Minibinder design against a Eubacteriales GP-PDE domain-containing protein

Target, the GP-PDE domain-containing protein from Eubacteriales (possibly a single domain of it): MKNILNIAHRGDSGDFPENTMIAFKKALENGADGIELDVQLSKDLELVVIHDETLDRTTDGLGYVKDYTYEELLKFDAGYKFSKEFKGESIPKLEDVLKLFVNNDFILNIELKNSIINYEGLEEKVYKLIEKYNLEDRVIVSSFNHYSIKKCMSINNKVKVGALVDSCIFEPQDYIKSIGADCYHPEFNSLNKEVVKKLKDKKIKINTYTVNKEKDLKNMIDLEVDMIITNYPKKLKELLEM

Starting minibinder: MMTQEELIRKLGFAHLSHHELEDDLERRMRRIERLNEGGDSEEGRRRREGRNPDDDEIEQLYRLFMAQQ

The two are predicted to dock like this:
């Protein structure tokens, strides 16, 4: 019996525009156990939900997110570039997404986008919202910036943290233990049975990303990881039920 | 006819890794392929009216990307 969490990467992003309210709502409606999303700061220090440092790939805007106020960001369309039928979707603010989690037991993975741009105060602002909505036991905060992960632990140790890694690091169980993080968030190709065993022996949770192809989903299920972050939560749900 | 690199820049994909680009193109192609169903039927023509201006460029980039696999 496999107790693997089905987490929708940027929402149900296989079928809906990534990091939008509709993608989040559809993920939860379609049987995901939770969602993963990306947060940055606007020019006026509002917490906004978008993956890239720039607007160009997912919106009709150009340039850096950090150079626009939230009021300005709200005017950009975040759905049309994915598909015409999603015209009118906006860049969400984090607080509006958190409201989706108030009266249920869904899991939320918040990635801090602070490995390229230094967003001063990002951790504190995110944690203040987590605490405001009493979500400490349902949120995992992750980042590729492991100094930020250490900082998060000092702000509120009730909130689990995850270290994101995009390479094959040597003896990851020793590294993760050394920084004290609860979770290891590896790119899925770095995992095998031997690595998974070493991580589990140290009681480190394994939350792997971004697993989309059926063969890779099956492989991660067979490895018995703790969480699979996928663009296709409906497909993963079907595979977990087999 | 735009090159793969020109399409990547125009579409805002320049900082995606190889795997990220493949995943993003596959997501978009799933949507586009659904719009193309029905062929020359009335239903098929109605679905294609839902295409974005970028969809031709996405299809072109996908073909170029897959040809290099």
């Amino acid at each position: 019996m496999k107790n693997i969490l089905n987490i929708a990467h940027r929402g149900d992003s296989g079928d809906f525009p990534e990091n939008t309210m509709i993608a989040f709502k559809k993920a939860l409606e379609n049987g995901a156990d939770g969602i993963e999303l990306d947060v940055q700061l606007s020019k006026d220090l509002e917490l906004v939900v978008i993956h890239d440092e720039t607007l160009d790939r997912t919106t009709d805007g150009l340039g850096y997110v950090k150079d626009y106020t939230y009021e300005e960001l709200l005017k950009f369309d975040a759905g049309y570039k994915f598909s015409k039928e999603f015209k009118g979707e906006s860049i969400p603010k984090l607080e509006d997404v958190l409201k989706l989690f108030v009266n249920n037991d869904f899991i939320l993975n918040i990635e801090l986008k602070n490995s390229i741009i230094n967003y001063e105060g990002l951790e504190e602002k995110v944690y203040k919202l987590i605490e405001k909505y009493n979500l400490e036991d349902r949120v995992i905060v992750s980042s590729f910036n492991h100094y930020s992960i250490k900082k998060c632990m000092s702000i509120n140790n009730k909130v689990k943290v995850g270290a994101l890694v995009d390479s094959c690091i040597f003896e990851p169980q020793d590294y993760i233990k050394s920084i004290g993080a609860d979770c290891y968030h590896p790119e899925f190709n770095s995992l095998n049975k031997e690595v998974v065993k070493k991580l589990k022996d140290k009681k480190i949770k394994i939350n792997t990303y971004t697993v989309n192809k059926e063969k890779d989903l099956k492989n991660m299920i067979d490895l018995e990881v703790d969480m699979i972050i996928t663009n296709y939560p409906k497909k993963l749900k079907e595979l977990l039920e087999m | 006819m735009m090159t793969q690199e020109e399409l990547i820049r125009k579409l805002g994909f320049a900082h995606l890794s190889h795997h990220e680009l493949e995943d993003d193109l596959e997501r978009r192609m799933r949507r586009i392929e659904r719009l193309n169903e029905g062929g020359d039927s009335e239903e098929g023509r109605r679905r294609r009216e839902g295409r974005n201006p970028d969809d031709d460029e996405i299809e072109q980039l996908y073909r170029l990307f897959m040809a290099q696999q």

All structures and binding effects described here were computed, and none were measured.

The first step combined L11F, F13M, L16R and D23L, and was predicted to be very harmful. In the starting design, the binder's loop residues Phe13 and Leu16 lay against target Arg57, Leu11 grazed it, and Asp23 hydrogen-bonded to target Asn212. The variant could not be placed with confidence. An arginine at 16 may have been repelled by Arg57, and leucine at 23 could not supply a side-chain hydrogen bond. The starting design remained the reference.

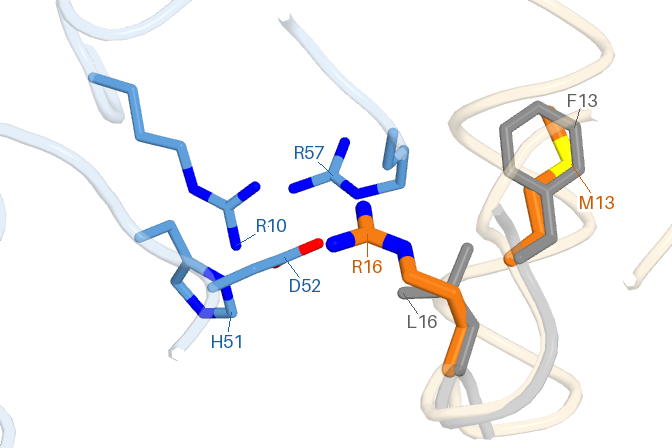
L16R and F13M laid onto the reference pose near target Arg10, His51, Asp52 and Arg57, with old side chains gray, new ones orange and target residues blue. These views use one predicted model apiece and draw its polar contacts as dashes; a bond that most other predictions lack is treated as absent in the text.

Step 2 made D24R, R27L, R34H and D54Y, which was predicted to do serious harm. On the binder's second helix, Asp24, Arg27 and Arg34 had formed salt bridges with target Arg57, Glu18 and Asp15, respectively, while Asp54 in the fourth helix only brushed target Lys81. No reliable pose emerged, plausibly because these charge pairs were removed together and position 24 now carried the same charge as Arg57.

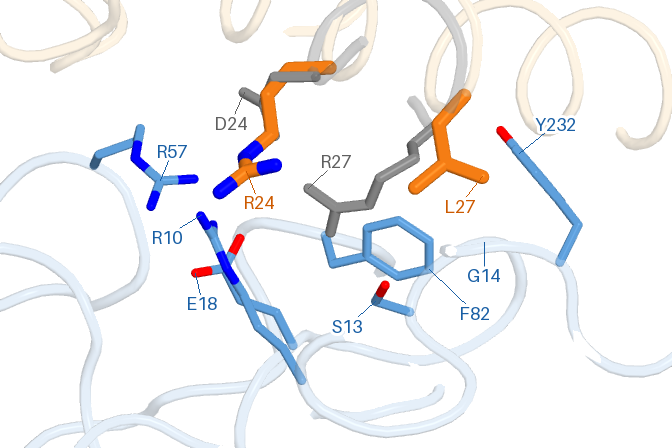
R27L and D24R laid onto the reference pose near target Ser13, Glu18, Arg57 and Phe82.

R27F, R28F and R31E followed in step 3, with a strongly harmful predicted effect. Binder Arg27 had hydrogen-bonded to the backbone of target Ser13, and Arg28 to that of target Arg57 and Lys81. Phenylalanine side chains cannot make such bonds. Binder Arg31 had paired with target Glu85, which a glutamate would tend to repel. The variant's position on the target was uncertain, and it was dropped.

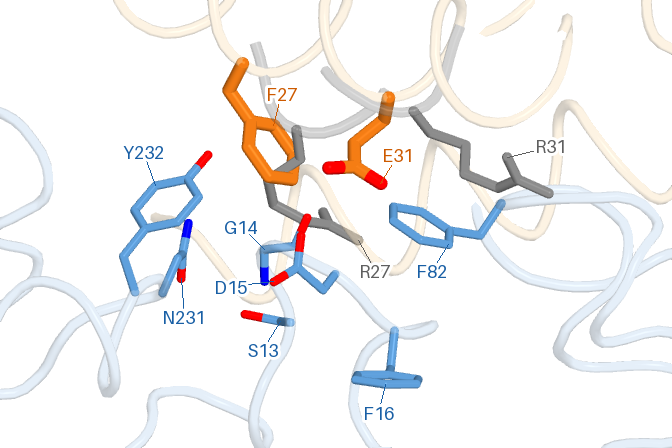
R27F and R31E laid onto the reference pose near target Ser13, Asp15, Phe82 and Tyr232.

In step 4, the set F13L, R27L, R30K and R34M was also predicted to be very harmful. Binder Arg30 and Arg34 had both paired with target Asp15, and Arg30 also rested on target Tyr232. Lysine kept the charge at 30 and leucine kept 13 hydrophobic, but no dependable pose was found. Losing Arg27, as in the previous two steps, was a possible common cause.

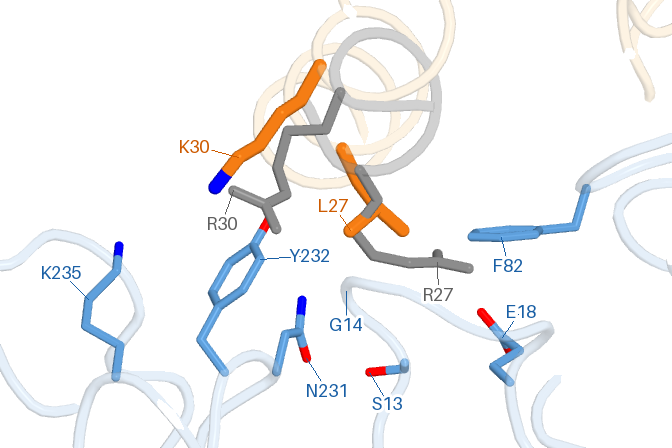
R27L and R30K near target Ser13, Glu18, Phe82 and Tyr232.

Step 5 introduced L16G, E22F and R34D, and the prediction was one of substantial harm. The binder lost the packing of Leu16 on target Arg57 and the salt bridges from Glu22 to target Lys213 and from Arg34 to target Asp15. None of the replacements held a steady contact. Binder Gly12, His15 and Glu20 picked up target Arg57, Thr54 and Arg10, respectively, but Arg27 let go of target Phe82 and the Ser13 backbone. This suggested a shift into a less favorable fit.

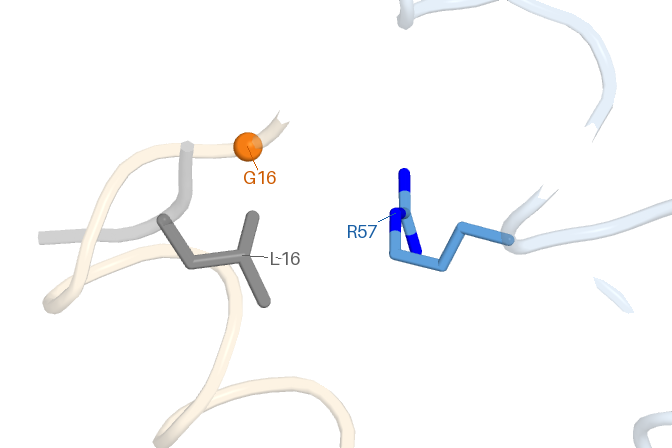
L16G beside target Arg57.

For step 6, E22V, D23E and E26Q together were predicted to be highly harmful. These second-helix residues had faced target Asn212 and Lys213, with Glu22 in a salt bridge, Asp23 in a hydrogen bond and Glu26 in slight contact. The variant had no trustworthy pose. Removing two negative charges near the lysine may have contributed, so the starting design stayed in place.

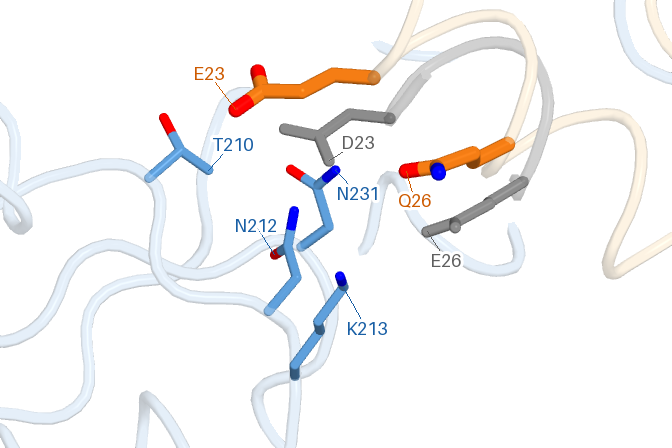
D23E and E26Q near target Thr210, Asn212, Lys213 and Asn231.

Step 7 paired H15Q with D24E and was predicted to be helpful. Binder loop residue 15 went from grazing target Thr54 to grazing Asp52 and Glu53 as well. Glu24, like the aspartate before it, paired with target Arg57 while sitting near the like-charged target Glu18. Elsewhere, binder Arg28 no longer crowded the positive Arg57, and Asn52 gained a hydrogen bond to the target's Phe82 backbone, though Arg31 lost one to target Ser83 and Asn52 stopped packing on target Lys84. The longer acid may have allowed a better local arrangement, but neither mutation was tested alone. This variant became the reference.

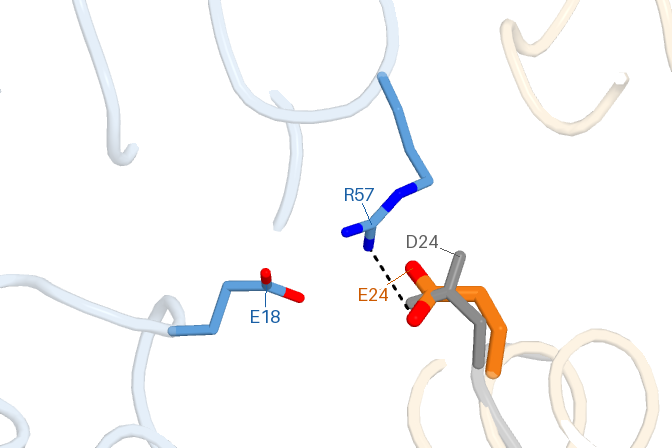
D24E near target Glu18 and Arg57.

Step 8 added R30M, R31H, G50Q and N52V, a combination predicted to be helpful. Binder Met30 gave up the salt bridge to target Asp15 but still lay on target Tyr232. His31 packed against target Phe82, where arginine had bonded to the backbone and leaned on Ser83. In the binder's third helix, Gly50 had only skimmed target Lys84. Gln50 used its backbone to hydrogen-bond with target Ser83 and Lys84, and its side chain to lie along Glu85 and bond to that residue's backbone. In the following loop, Val52 traded asparagine's hydrogen bonds for packing on target Tyr80, Ser83 and Lys84.

The closer fit along target residues 80 to 85 probably outweighed the losses, which included the links from binder Glu22 and Asp23 to target Lys213 and Asn212. All four mutations entered the reference.

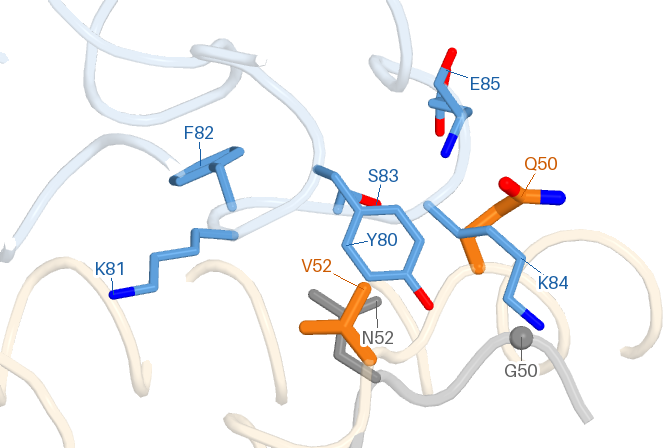
N52V and G50Q along target Tyr80 to Glu85.

With L16E, E26D and Q50D, step 9 was predicted to be severely harmful, and its pose was unresolved. Binder Leu16 had packed on target Arg57, Glu26 had lightly touched target Lys213, and Gln50 had engaged target Ser83 to Glu85. Aspartate is shorter than glutamine, lacks its donor group and would bring a negative charge toward Glu85. Position 16 had now been positive, negative and glycine in poorly scoring variants, hinting that its hydrophobic bulk mattered.

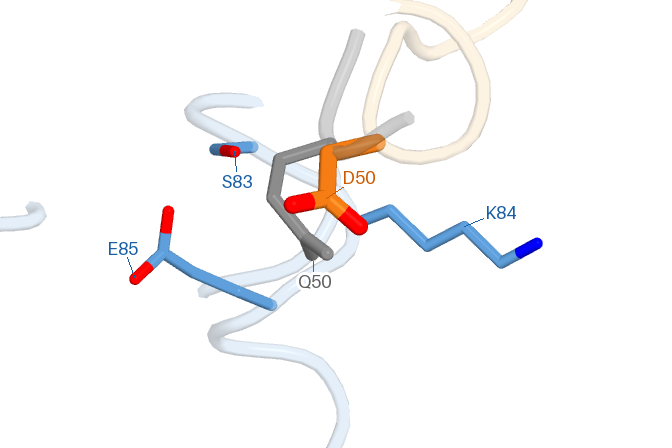
Q50D near target Ser83, Lys84 and Glu85.

The mutations in step 10 were F13M, R34Y and N36D, and their predicted effect was helpful. Binder Met13 packed on target Arg57 as phenylalanine had. On the second helix, Tyr34 lost the salt bridge to target Asp15 without gaining a stable contact, and position 36 had none before or after. The contacts did not explain the gain. It did suggest that F13M alone had not spoiled step 1, and that the Asp15 pairing was dispensable here. All three were carried into the reference.

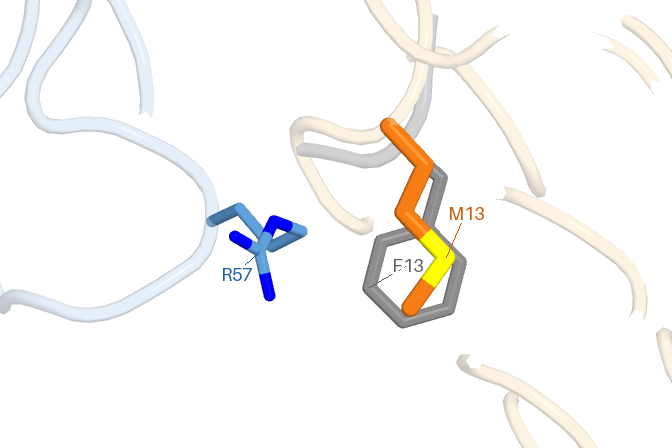
F13M beside target Arg57.

Step 11 tried R28F with L35H and was predicted to be very harmful. Binder Arg28 had hydrogen-bonded to the backbone of target Lys81 and lain against Phe82, whereas Leu35, further along the helix, hardly reached target Ser83. No convincing pose remained. Position 28 was the likelier cause, since an aromatic ring could offer packing but not that bond.

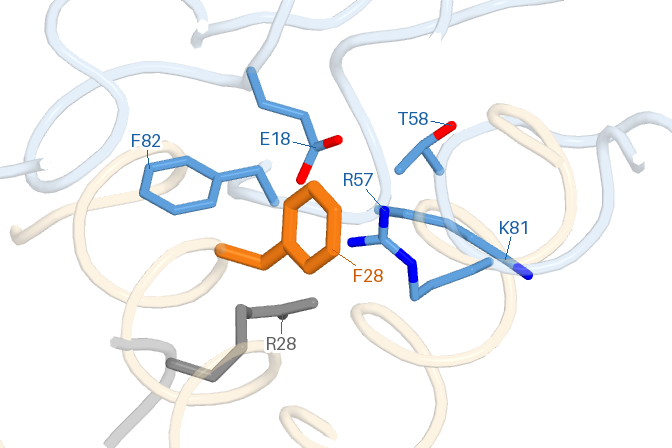
R28F laid onto the reference pose near target Arg57, Lys81 and Phe82.

Considerable harm was predicted for D23Q, H31Y and L35Y in step 12. Binder Asp23 by then had no lasting contact and Leu35 very little, leaving His31 on target Phe82 as the main interaction at stake. The variant could not be positioned reliably. Two tyrosines a helical turn apart may have been too bulky beside target Phe82 and Ser83.

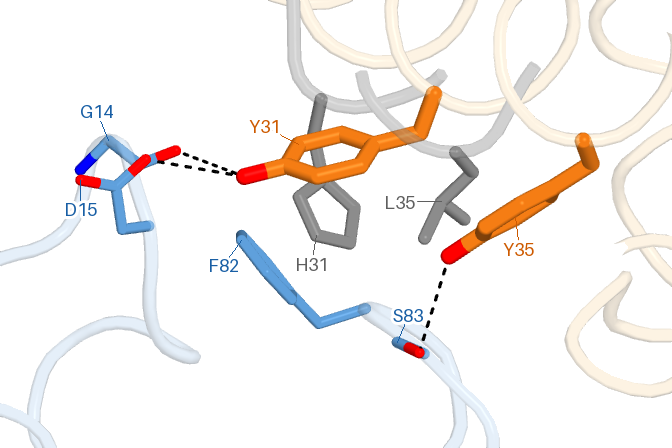
H31Y and L35Y near target Gly14, Asp15, Phe82 and Ser83.

Step 13 brought in L11Y, R28E, H31L and V52L, which was predicted to be strongly harmful and left the pose in doubt. Binder Leu11 had been peripheral, but Arg28, His31 and Val52 all gripped the target's 80 to 84 segment. Glutamate could not donate a hydrogen bond to the Lys81 backbone there, and the leucines may have fitted less well than a flat ring at 31 and a compact valine at 52.

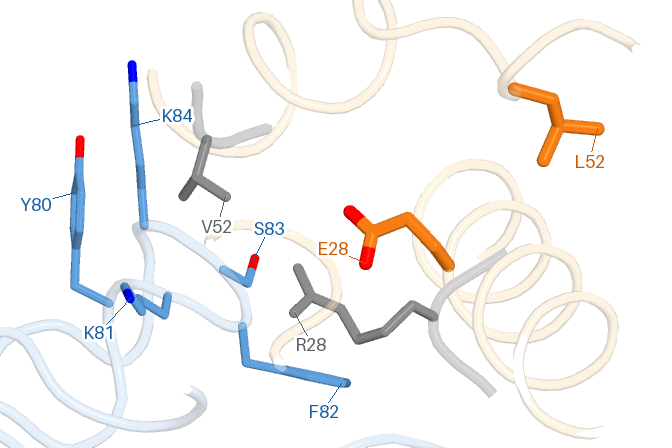
V52L and R28E laid onto the reference pose along target Tyr80 to Lys84.

H19N, R27I, R28Q and V52Q made up step 14, and the predicted result was again very harmful. Binder His19 had hydrogen-bonded to target Glu187, Arg27 and Arg28 had flanked target Phe82 while bonding to nearby backbone, and Val52 had packed on target Tyr80, Ser83 and Lys84. No credible pose was obtained. Isoleucine could not replace the polar contacts of Arg27, and glutamine may have lacked arginine's reach at 28.

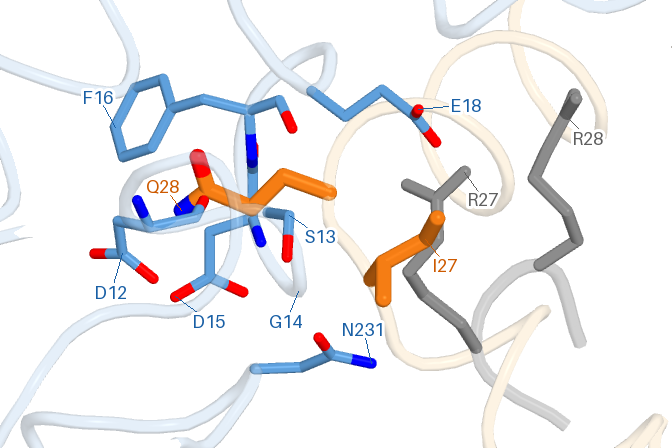
R27I and R28Q laid onto the reference pose near target Ser13, Gly14, Asp15 and Glu18.

In step 15, G12F, R28W, H31S and P53F were predicted to be markedly harmful. Binder Gly12 had sat at the edge of target Asp52, Asp56 and Arg57, Pro53 on target Tyr80, and Arg28 and His31 on target Phe82. The variant had no well-defined pose. Three large rings may have crowded the interface, while serine probably left little to pack at 31.

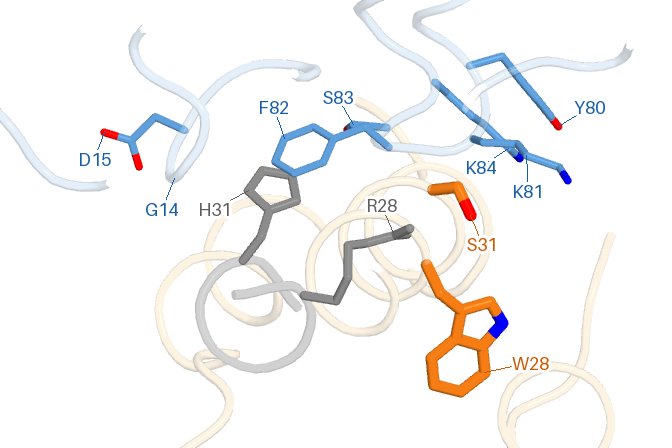
H31S and R28W laid onto the reference pose near target Tyr80, Lys81, Phe82 and Ser83.

The best design was the reference from step 10, carrying F13M, H15Q, D24E, R30M, R31H, R34Y, N36D, G50Q and N52V. It had a confidently modelled interface and was predicted to be far better than the start.

Its sequence: MMTQEELIRKLGMAQLSHHELEDELERRMMHIEYLDEGGDSEEGRRRREQRVPDDDEIEQLYRLFMAQQ

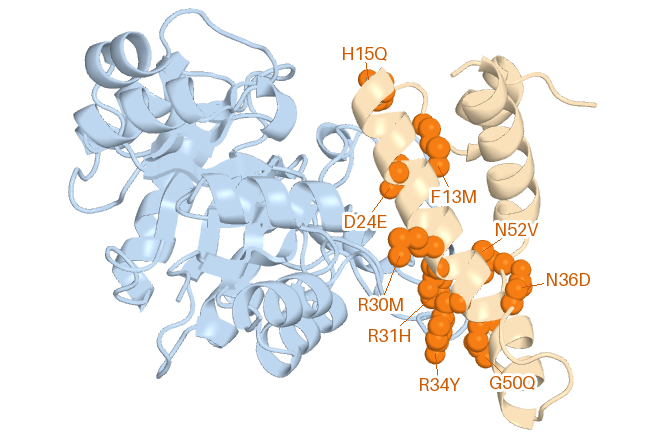
The whole final complex, with the target pale blue, the binder pale orange and side chains that differ from the start as orange spheres.

The predictions favored a binder that covered the target's Tyr80 to Glu85 segment with both packing and hydrogen bonds to the backbone. Binder Arg27 and Arg28 suited this role, lying on target Phe82 while bonding to the Ser13 and Lys81 backbones, with Arg27 also pairing with target Glu18. Around them, the preferred binder residues were histidine at 31, glutamine at 50, and compact valine and proline at 52 and 53.

Target Arg57 was best served by an acid at binder position 24 and hydrophobic residues at 13 and 16. At the margins, binder Met30 packed on target Tyr232, His19 bonded to target Glu187, and Glu26 paired with target Lys213. Salt bridges to target Asp15 were not needed.

The predictions argued against replacing Arg27, Arg28 or Leu16, reversing the charge at 24, putting an acid at 50, or adding bulk at 52 and 53. Because every step changed several residues, these preferences remained inferences from combinations.